# Side-chain substitutions in a minibinder for a haloacid dehalogenase-like hydrolase

A proline in a loop sits at the heart of this site on a haloacid dehalogenase-like hydrolase. A 77-residue minibinder gathers aromatic and aliphatic side chains around it, using its third and fourth helices. All structures and binding outcomes here are computed predictions, with no experiment behind them.

Target sequence: MQALAAMPASVAAAVRIVLTDIDDTLTTDGRLPADAYAALERLDAAGIQVVPITGRPAGWCDHIARMWPVRAVVGENGAFYYAYDRAARRMKAHYWADAQARAASRARLDAIRDRVLREVPGAAVASDQDYRVADLAIDFCEDVPALPDAAVSRIVDIFQEAGAQAKVSSIHVNGWFGDYDKLTMTRTLFERELGLDIDQALPHCLFIGDSPNDEPMFAFFPVSVGVANIQALLHRLAHRPAYVAERHGGGGFVEMAERLLKARADTPQS

Starting binder: GAEEMARFLRRVARGEASEEDIRRVRDREIDRWPYWYAYFFAEAQASGDGDGEPARLARAFLRFFRAAVRLSDRERQ

Computed backbone of the complex, before any changes:
Amino acid sequence: MQALAAMPASVAAAVRIVLTDIDDTLTTDGRLPADAYAALERLDAAGIQVVPITGRPAGWCDHIARMWPVRAVVGENGAFYYAYDRAARRMKAHYWADAQARAASRARLDAIRDRVLREVPGAAVASDQDYRVADLAIDFCEDVPALPDAAVSRIVDIFQEAGAQAKVSSIHVNGWFGDYDKLTMTRTLFERELGLDIDQALPHCLFIGDSPNDEPMFAFFPVSVGVANIQALLHRLAHRPAYVAERHGGGGFVEMAERLLKARADTPQS
Amino acid sequence: GAEEMARFLRRVARGEASEEDIRRVRDREIDRWPYWYAYFFAEAQASGDGDGEPARLARAFLRFFRAAVRLSDRERQ
């Protein structure tokens, strides 16, 4: 793992697609800073496509796909992607599971919810749950006082005991049924929407994230960045990002964007 | 150095690197793998020949990287 400032110009100049988590990567302390949003606009103006990849709900992802300067968004940890076609004024959506399968999974997730709320004091259903189409989000430190690691682990155990997938982000434990994750849907997005084989596109992709739930993405993308938040969590990672920013959250995202933009200005692309 | 890594990557490209070879090189180079990626990627770009050895070594590096990740995942489980 190296400092982001040490990223070679040739590596930075080859990036065409930025894949980014939202919480504590684009945001700082639960807010999207103005300079992080401006960095999204600058990347778009330079022809660098941005794809947020998030555990956040479908309702948020609809807003992001329409209003943010992004190519597409992968939501609910890979349950779907949205890509808004501005010229056609039409949302393109692709779901891993159809509506009937999602409804069946919801009943099983409701049972898990009830068990978590009963057995893990201080945990809550995430306040954004009503906007979700596929997963269950258990809040352990966004709108509730932070729970200890043992409680977070117990929430994960409850999901897994029921046969669900579970991932711990910086703020939620997200659980779902289905053999998919962020990377699964990212591959699908590349093939269906971008017309790209992701394995061949790797030299042109940068992933940026903040926490252990991003580990599969750090392991897959050879050009990867952790915002400064990752430093306190390195002991939880078997696969570290290639580079680390000096600033946390949205400040780290801006730092990454500035590195890419500088390299493109200094290294003309043929 | 770079020649030693290139010799290893030729073995990877030919399917001749054992799991123990992958483990040994991973353990030796884990903190330097971004340097090696950048090195072989730059060599491949400078050559401009997608069928030449620089391009093959860059692809072999990505194959090694994925194999090292898979090995680490198995060892953790």
């Amino acid at each position: 793992m190296q400092a982001l400032a040490a990223m070679p110009a040739s590596v930075a100049a080859a990036v065409r697609i930025v894949l980014t988590d939202i919480d504590d990567t684009l945001t700082t302390d639960g807010r999207l800073p103005a300079d992080a949003y401006a960095a999204l606009e600058r990347l778009d103006a330079a022809g660098i496509q941005v794809v947020p990849i998030t555990g956040r709900p479908a309702g948020w992802c609809d807003h992001i796909a329409r209003m943010w300067p992004v190519r597409a968004v992968v939501g609910e940890n890979g349950a779907f992607y949205y890509a808004y076609d501005r010229a056609a004024r039409r949302m393109k959506a692709h779901y891993w599971a159809d509506a009937q399968a999602r409804a069946a999974s919801r009943a099983r997730l409701d049972a898990i919810r009830d068990r978590v709320l009963r057995e893990v004091p201080g945990a809550a259903v995430a306040s954004d749950q009503d906007y979700r189409v596929a997963d269950l989000a258990i809040d352990f430190c966004e709108d509730v006082p932070a729970l200890p690691d043992a409680a977070v682990s117990r929430i994960v155990d409850i999901f897994q005991e029921a046969g669900a997938q579970a991932k711990v982000s910086s703020i939620h434990v997200n659980g779902w049924f289905g053999d998919y994750d962020k990377l699964t849907m990212t591959r699908t997005l590349f093939e269906r929407e971008l017309g790209l084989d992701i394995d061949q596109a790797l030299p042109h992709c940068l992933f940026i994230g903040d926490s252990p739930n991003d580990e599969p993405m750090f392991a897959f993308f050879p050009v990867s960045v952790g915002v400064a938040n990752i430093q306190a969590l390195l002991h939880r990672l078997a696969h570290r990002p290639a580079y680390v920013a000096e600033r946390h959250g949205g400040g780290g995202f801006v730092e990454m964007a500035e590195r890419l933009l500088k390299a493109r200005a200094d290294t003309p692309q043929s | 150095g770079a020649e030693e890594m290139a010799r290893f990557l030729r073995r990877v490209a030919r399917g001749e690197a054992s799991e123990e070879d992958i483990r040994r090189v991973r353990d030796r180079e884990i903190d330097r793998w971004p340097y090696w990626y950048a090195y072989f990627f730059a060599e491949a770009q400078a050559s401009g020949d997608g069928d030449g050895e620089p391009a093959r070594l860059a692809r072999a590096f990505l194959r090694f990287f994925r194999a090292a990740v898979r090995l680490s995942d198995r060892e953790r489980q």

The proline is target P222, and binder residues W33, Y37, L62 and F65 all rest against it. Farther out, binder R66 and R76 form salt bridges with target D199 and E215, respectively. Each design is built from and compared with the baseline, the best design so far, which is initially the starting binder.

1. L62F/R76K alters helix 4, where L62 lies against target P222 and R76 pairs with target E215 while touching A238. By the model, this design is less likely to bind, so the baseline stays. No reliable binding pose emerges. Phenylalanine may fit poorly beside the proline, or lysine may be an inadequate stand-in for arginine's broad charged group, but the effects cannot be separated.

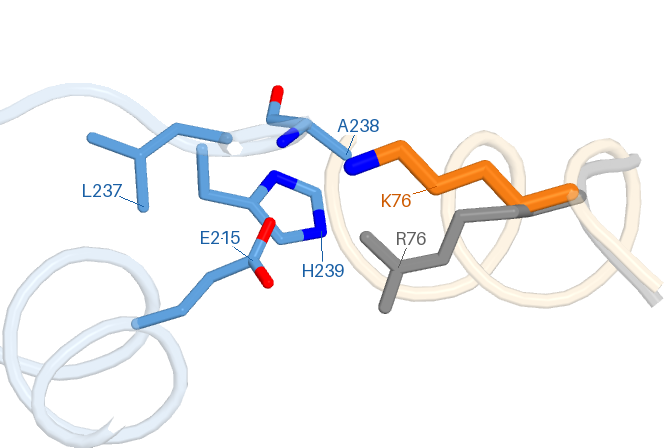
R76K is laid onto the baseline pose near target E215 and A238, with the old side chain gray, the new one orange and target residues blue. In every panel, a dashed line is a polar contact in that particular model; the discussion ignores those that don't recur across predictions.

2. L62I/V69E changes the same leucine along with V69, which contacts target A219 and H239. The pair is expected to hurt and is dropped. The model cannot place this binder with confidence. Plausibly, glutamate brings a charge into a snug nonpolar contact, while isoleucine, which branches closer to the backbone, presents a different shape to target P222.

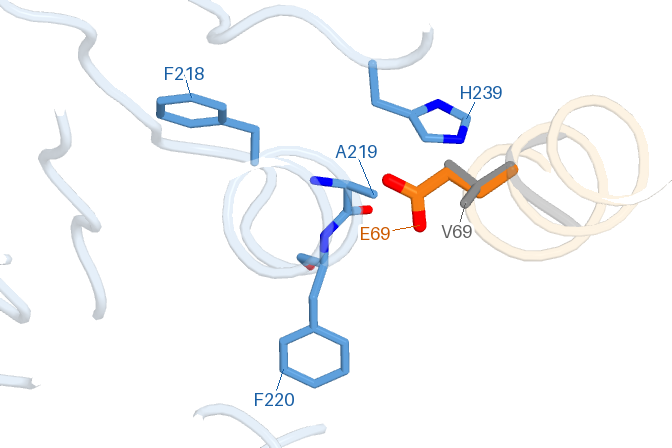
V69E is overlaid on the baseline pose beside target A219 and H239.

3. G50P replaces a glycine in a binder loop that has no consistent contact with the target. The substitution is expected to help, and this design becomes the baseline. P50 makes no consistent contact either, so the interface does not explain the gain. Proline may stiffen the loop and help hold the neighboring helices in position.

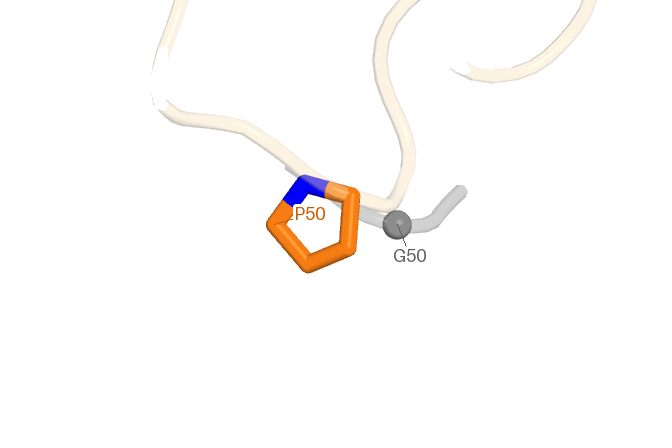
G50P is shown with no target residue near enough to draw.

4. L62A/F65T shrinks two binder side chains that meet target P222, with F65 also covering target A219 and F220. The model finds the result far less likely to bind, and neither substitution is kept. There is no dependable pose to inspect, but alanine and threonine probably leave much of this central patch uncovered.

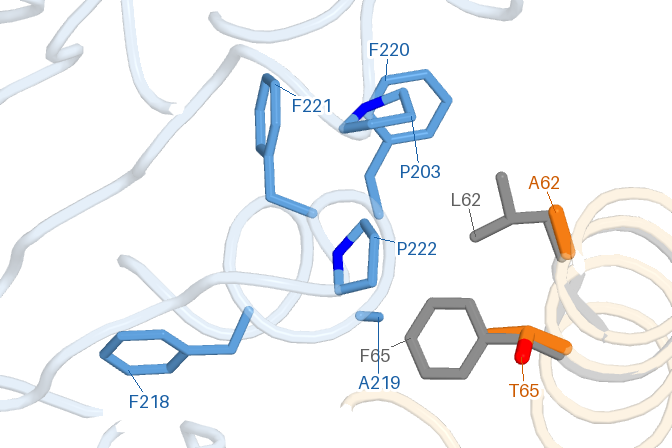
L62A and F65T are placed on the baseline pose near target P203, A219, F220 and P222.

5. A42E/F65R introduces a charge on each contact helix. In the baseline, A42 only grazes target S10, and F65 lies across target A219, F220 and P222. This design is far more likely to bind, by the model, and takes over as the baseline. E42 rests against target S10 and hydrogen-bonds to it. R65 keeps the proline contact and hydrogen-bonds to the backbone of target F218, A219 and F220, although binder R66 loses its contact with F220. A target helix ends here, and its exposed carbonyl oxygens are likely good partners for arginine. Both substitutions add contacts, so neither can take sole credit.

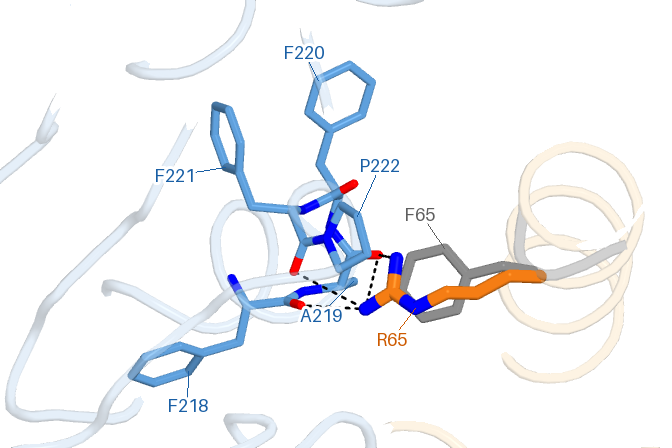
F65R appears beside the target stretch from F218 to P222.

6. Y37R/D73E/R76K changes Y37, which sits against target P222 and V223; D73, which hydrogen-bonds to target H239; and R76, the partner of target E215. Together they are expected to hurt badly, and design 5 remains the baseline. The binder has no trustworthy pose. Trading an aromatic ring for a charge on a nonpolar patch is one possible cause, though the two conservative substitutions could also upset the geometry of their polar contacts.

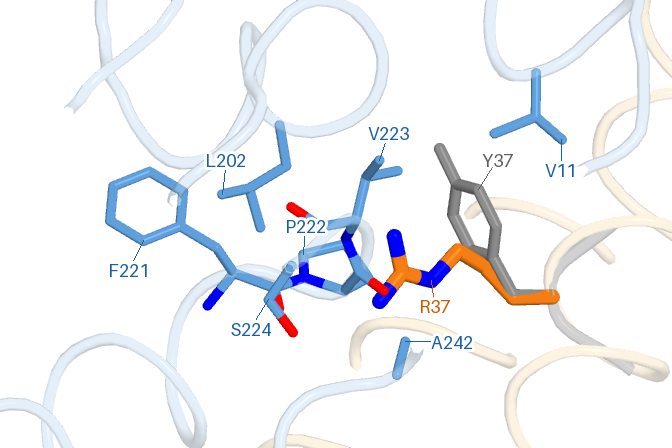
Y37R is superimposed on the baseline pose among target V11, L202, P222 and V223.

7. A58F/F64Y enlarges two helix 4 residues, neither of which regularly touches the target. Binding becomes far less likely in the model, and the baseline is unchanged. The prediction does not settle on a pose. Since neither original side chain had a steady contact to lose, the cause is unclear.

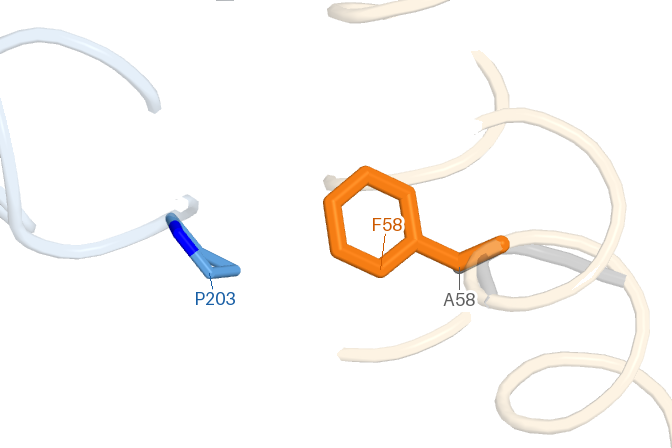
A58F is laid onto the baseline pose next to target P203.

8. V69I/D73R alters the binder residues around target H239: V69 touches it and A219, while D73 hydrogen-bonds to it. The model rates this design less likely to bind, and it is set aside. I69 keeps the valine's partners, but R73 loses the hydrogen bond and only brushes target P216 and A219. That loss is the likelier explanation, since arginine's side chain cannot accept a hydrogen bond as aspartate's can, though a cost from isoleucine remains possible.

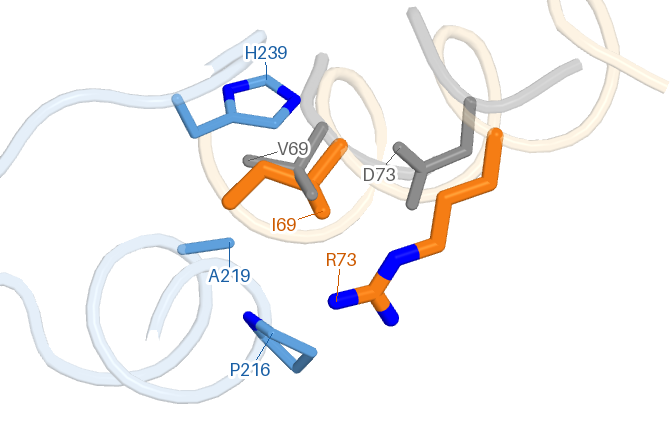
V69I and D73R are shown with target P216, A219 and H239.

9. Y37F/F41Y effectively moves a hydroxyl group between two rings on helix 3. Y37 contacts target P222 and V223, and F41 nestles among target S10, V11, A14 and P203. The exchange is expected to hurt and is not carried forward. F37 keeps the tyrosine's contacts and adds target P203, but Y41 loses S10 and V11. Binder A38 also leaves target P8, and binder R66 comes near the similarly charged target R187. These scattered changes suggest that the binder shifts into a less favorable position.

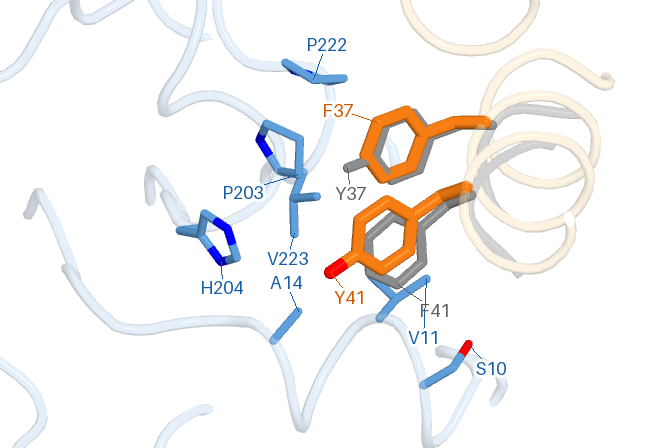
Y37F and F41Y face target S10, V11, A14, P203, P222 and V223.

10. P34S/Y35Q/V69A involves both contact helices. P34 meets target Q2 and A242, Y35 skims Q2, and V69 lies against target A219 and H239. By the model, the combination is much less likely to bind, so design 5 stands. Its placement on the target is uncertain. Serine and alanine may give up useful nonpolar contact, and removing proline may loosen the local backbone.

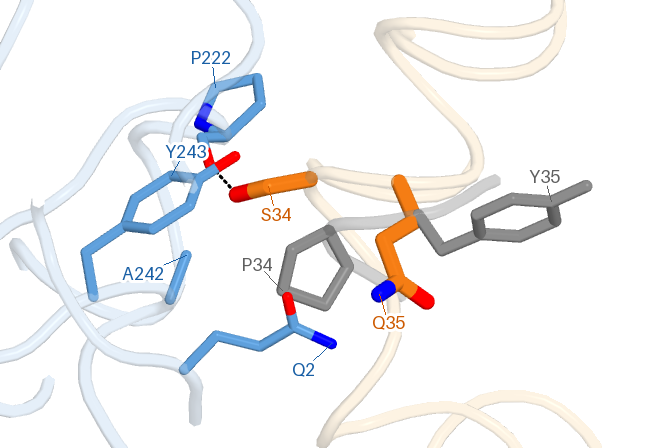
P34S and Y35Q appear with target Q2, P222, A242 and Y243.

11. L62I/R65K makes two conservative substitutions at binder residues touching target P222, where R65 also hydrogen-bonds to the target backbone. They are expected to hurt considerably, and both are discarded. Neither new side chain holds the proline contact. I62 only grazes target L202, and K65 hydrogen-bonds to the backbone of target A219 alone. Shape appears to matter here: isoleucine branches differently from leucine, and lysine's compact amino group cannot span the backbone as arginine's guanidinium can.

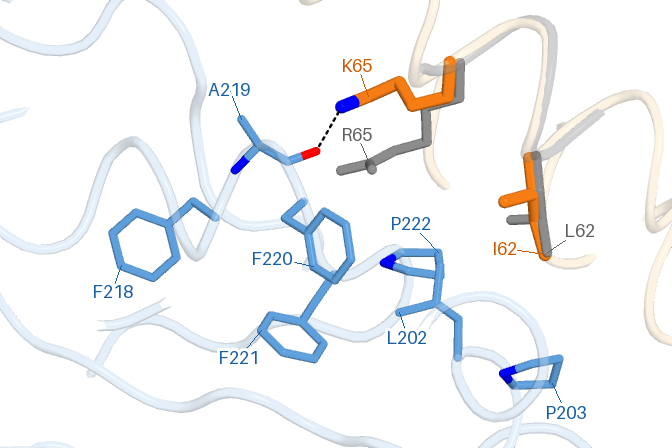
R65K and L62I are drawn with target L202, P203 and F218 through P222.

12. Y35M/E42L/V69L replaces Y35, in light contact with target Q2; E42, hydrogen-bonded to target S10; and V69, beside target A219 and H239. This design comes out far less likely to bind in the model, leaving the baseline as it is. No convincing pose is found. Leucine at binder position 42 cannot make the side-chain hydrogen bond, and leucine at 69 may crowd its neighbors, but no single cause is isolated.

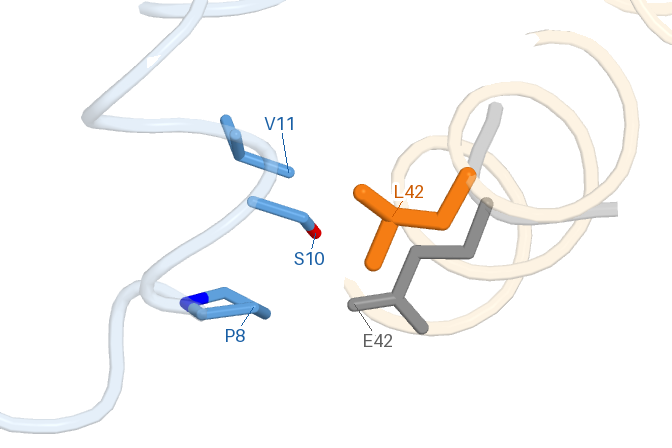
E42L is overlaid on the baseline pose near target P8, S10 and V11.

13. Y35E/A58F/F64Y combines the substitutions of design 7 with a glutamate on helix 3. In the baseline, Y35 just reaches target Q2, while A58 and F64 have no regular target partner. The model makes this design more likely to bind, and all three substitutions enter the baseline. F58 now lies against target P203, and binder R66 regains target F220. E35 still only brushes Q2, and Y64 has no lasting target contact. Y35E is the sole difference from design 7, so it accounts for the reversal in this background, although its contacts do not show why. It may act indirectly, letting the binder settle where F58 is useful.

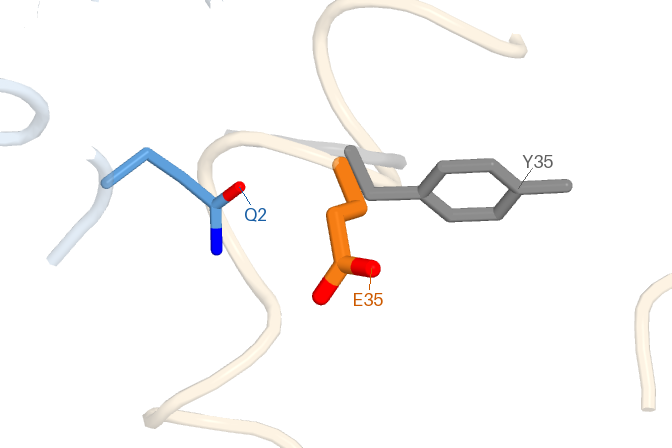
Y35E is shown next to target Q2.

14. E42D removes one methylene from the binder glutamate that touches and hydrogen-bonds to target S10. This alone is expected to hurt greatly, so glutamate stays. D42 retains the hydrogen bond but no longer rests against the serine, and binder R66 loses target F220. With the charge unchanged, reach is the probable issue: the shorter side chain may keep its bond only at the expense of the surrounding fit.

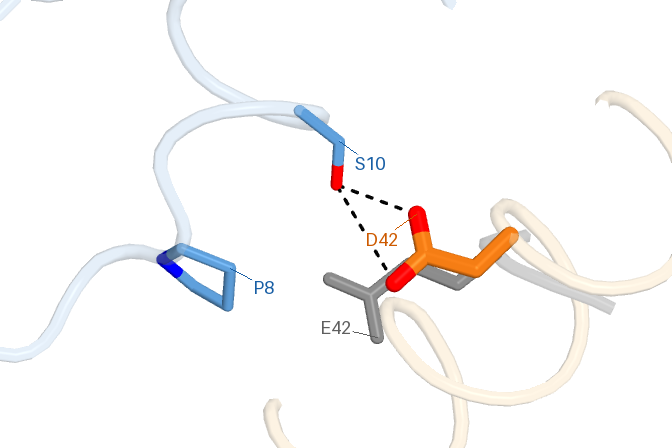
E42D is drawn beside target P8 and S10.

15. R65E reverses the charge of the binder arginine, which in this baseline touches target P222 and hydrogen-bonds to the backbone of F218 and A219. The design is far less likely to bind, by the model, and arginine is retained. No reliable pose results. Glutamate's side chain cannot donate those hydrogen bonds, and the carbonyl oxygens at the end of the target helix probably repel it.

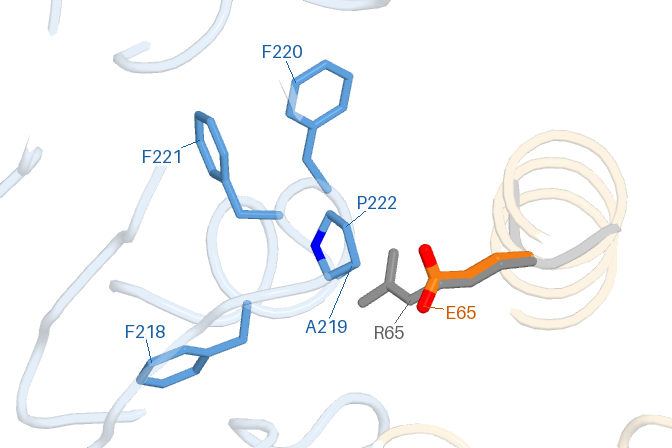
R65E is placed on the baseline pose alongside target F218 through P222.

Design 13 ranks best overall. It carries Y35E/A42E/G50P/A58F/F64Y/F65R, has a confidently predicted interface and, by the model, is far more likely to bind than the starting binder.

Final binder: GAEEMARFLRRVARGEASEEDIRRVRDREIDRWPEWYAYFFEEAQASGDPDGEPARLFRAFLRYRRAAVRLSDRERQ

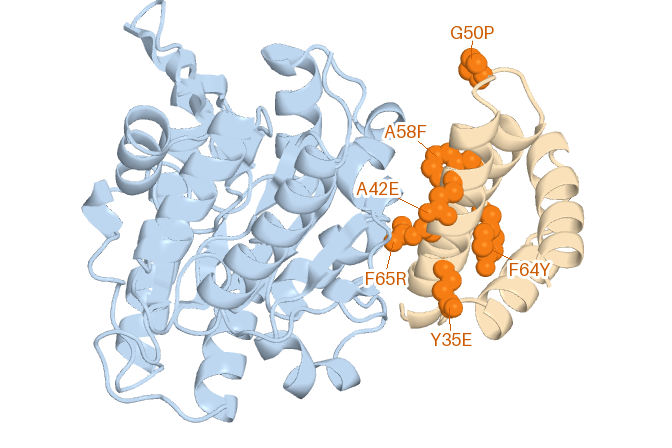
The final complex shows the target in pale blue and the binder in pale orange, with side chains that differ from the start as orange spheres.

For this target, the predictions favor nonpolar cover around P222 and its neighbors. Binder Y37 and L62 meet that proline, F41 fits among target S10, V11, A14 and P203, and F58 adds contact with P203. Compact binder residues P34 and V69 flank this core. Most of these preferences come from combined substitutions, so they are tentative individually, and F58 with Y64 is favored only when E35 accompanies them.

The clearest predicted preferences are for arginine at binder position 65, donating hydrogen bonds to the end of the target helix, and glutamate at 42, long enough to rest against target S10. Proline is also favored at binder loop position 50. Binder R66, D73 and R76 complete the polar edge with target D199, H239 and E215, respectively. The predictions argue against an acid at 65 or a shorter acid at 42 and, less directly, against shrinking the core, placing charges at 37 or 69, or assuming that a similar side chain can replace L62 or R65.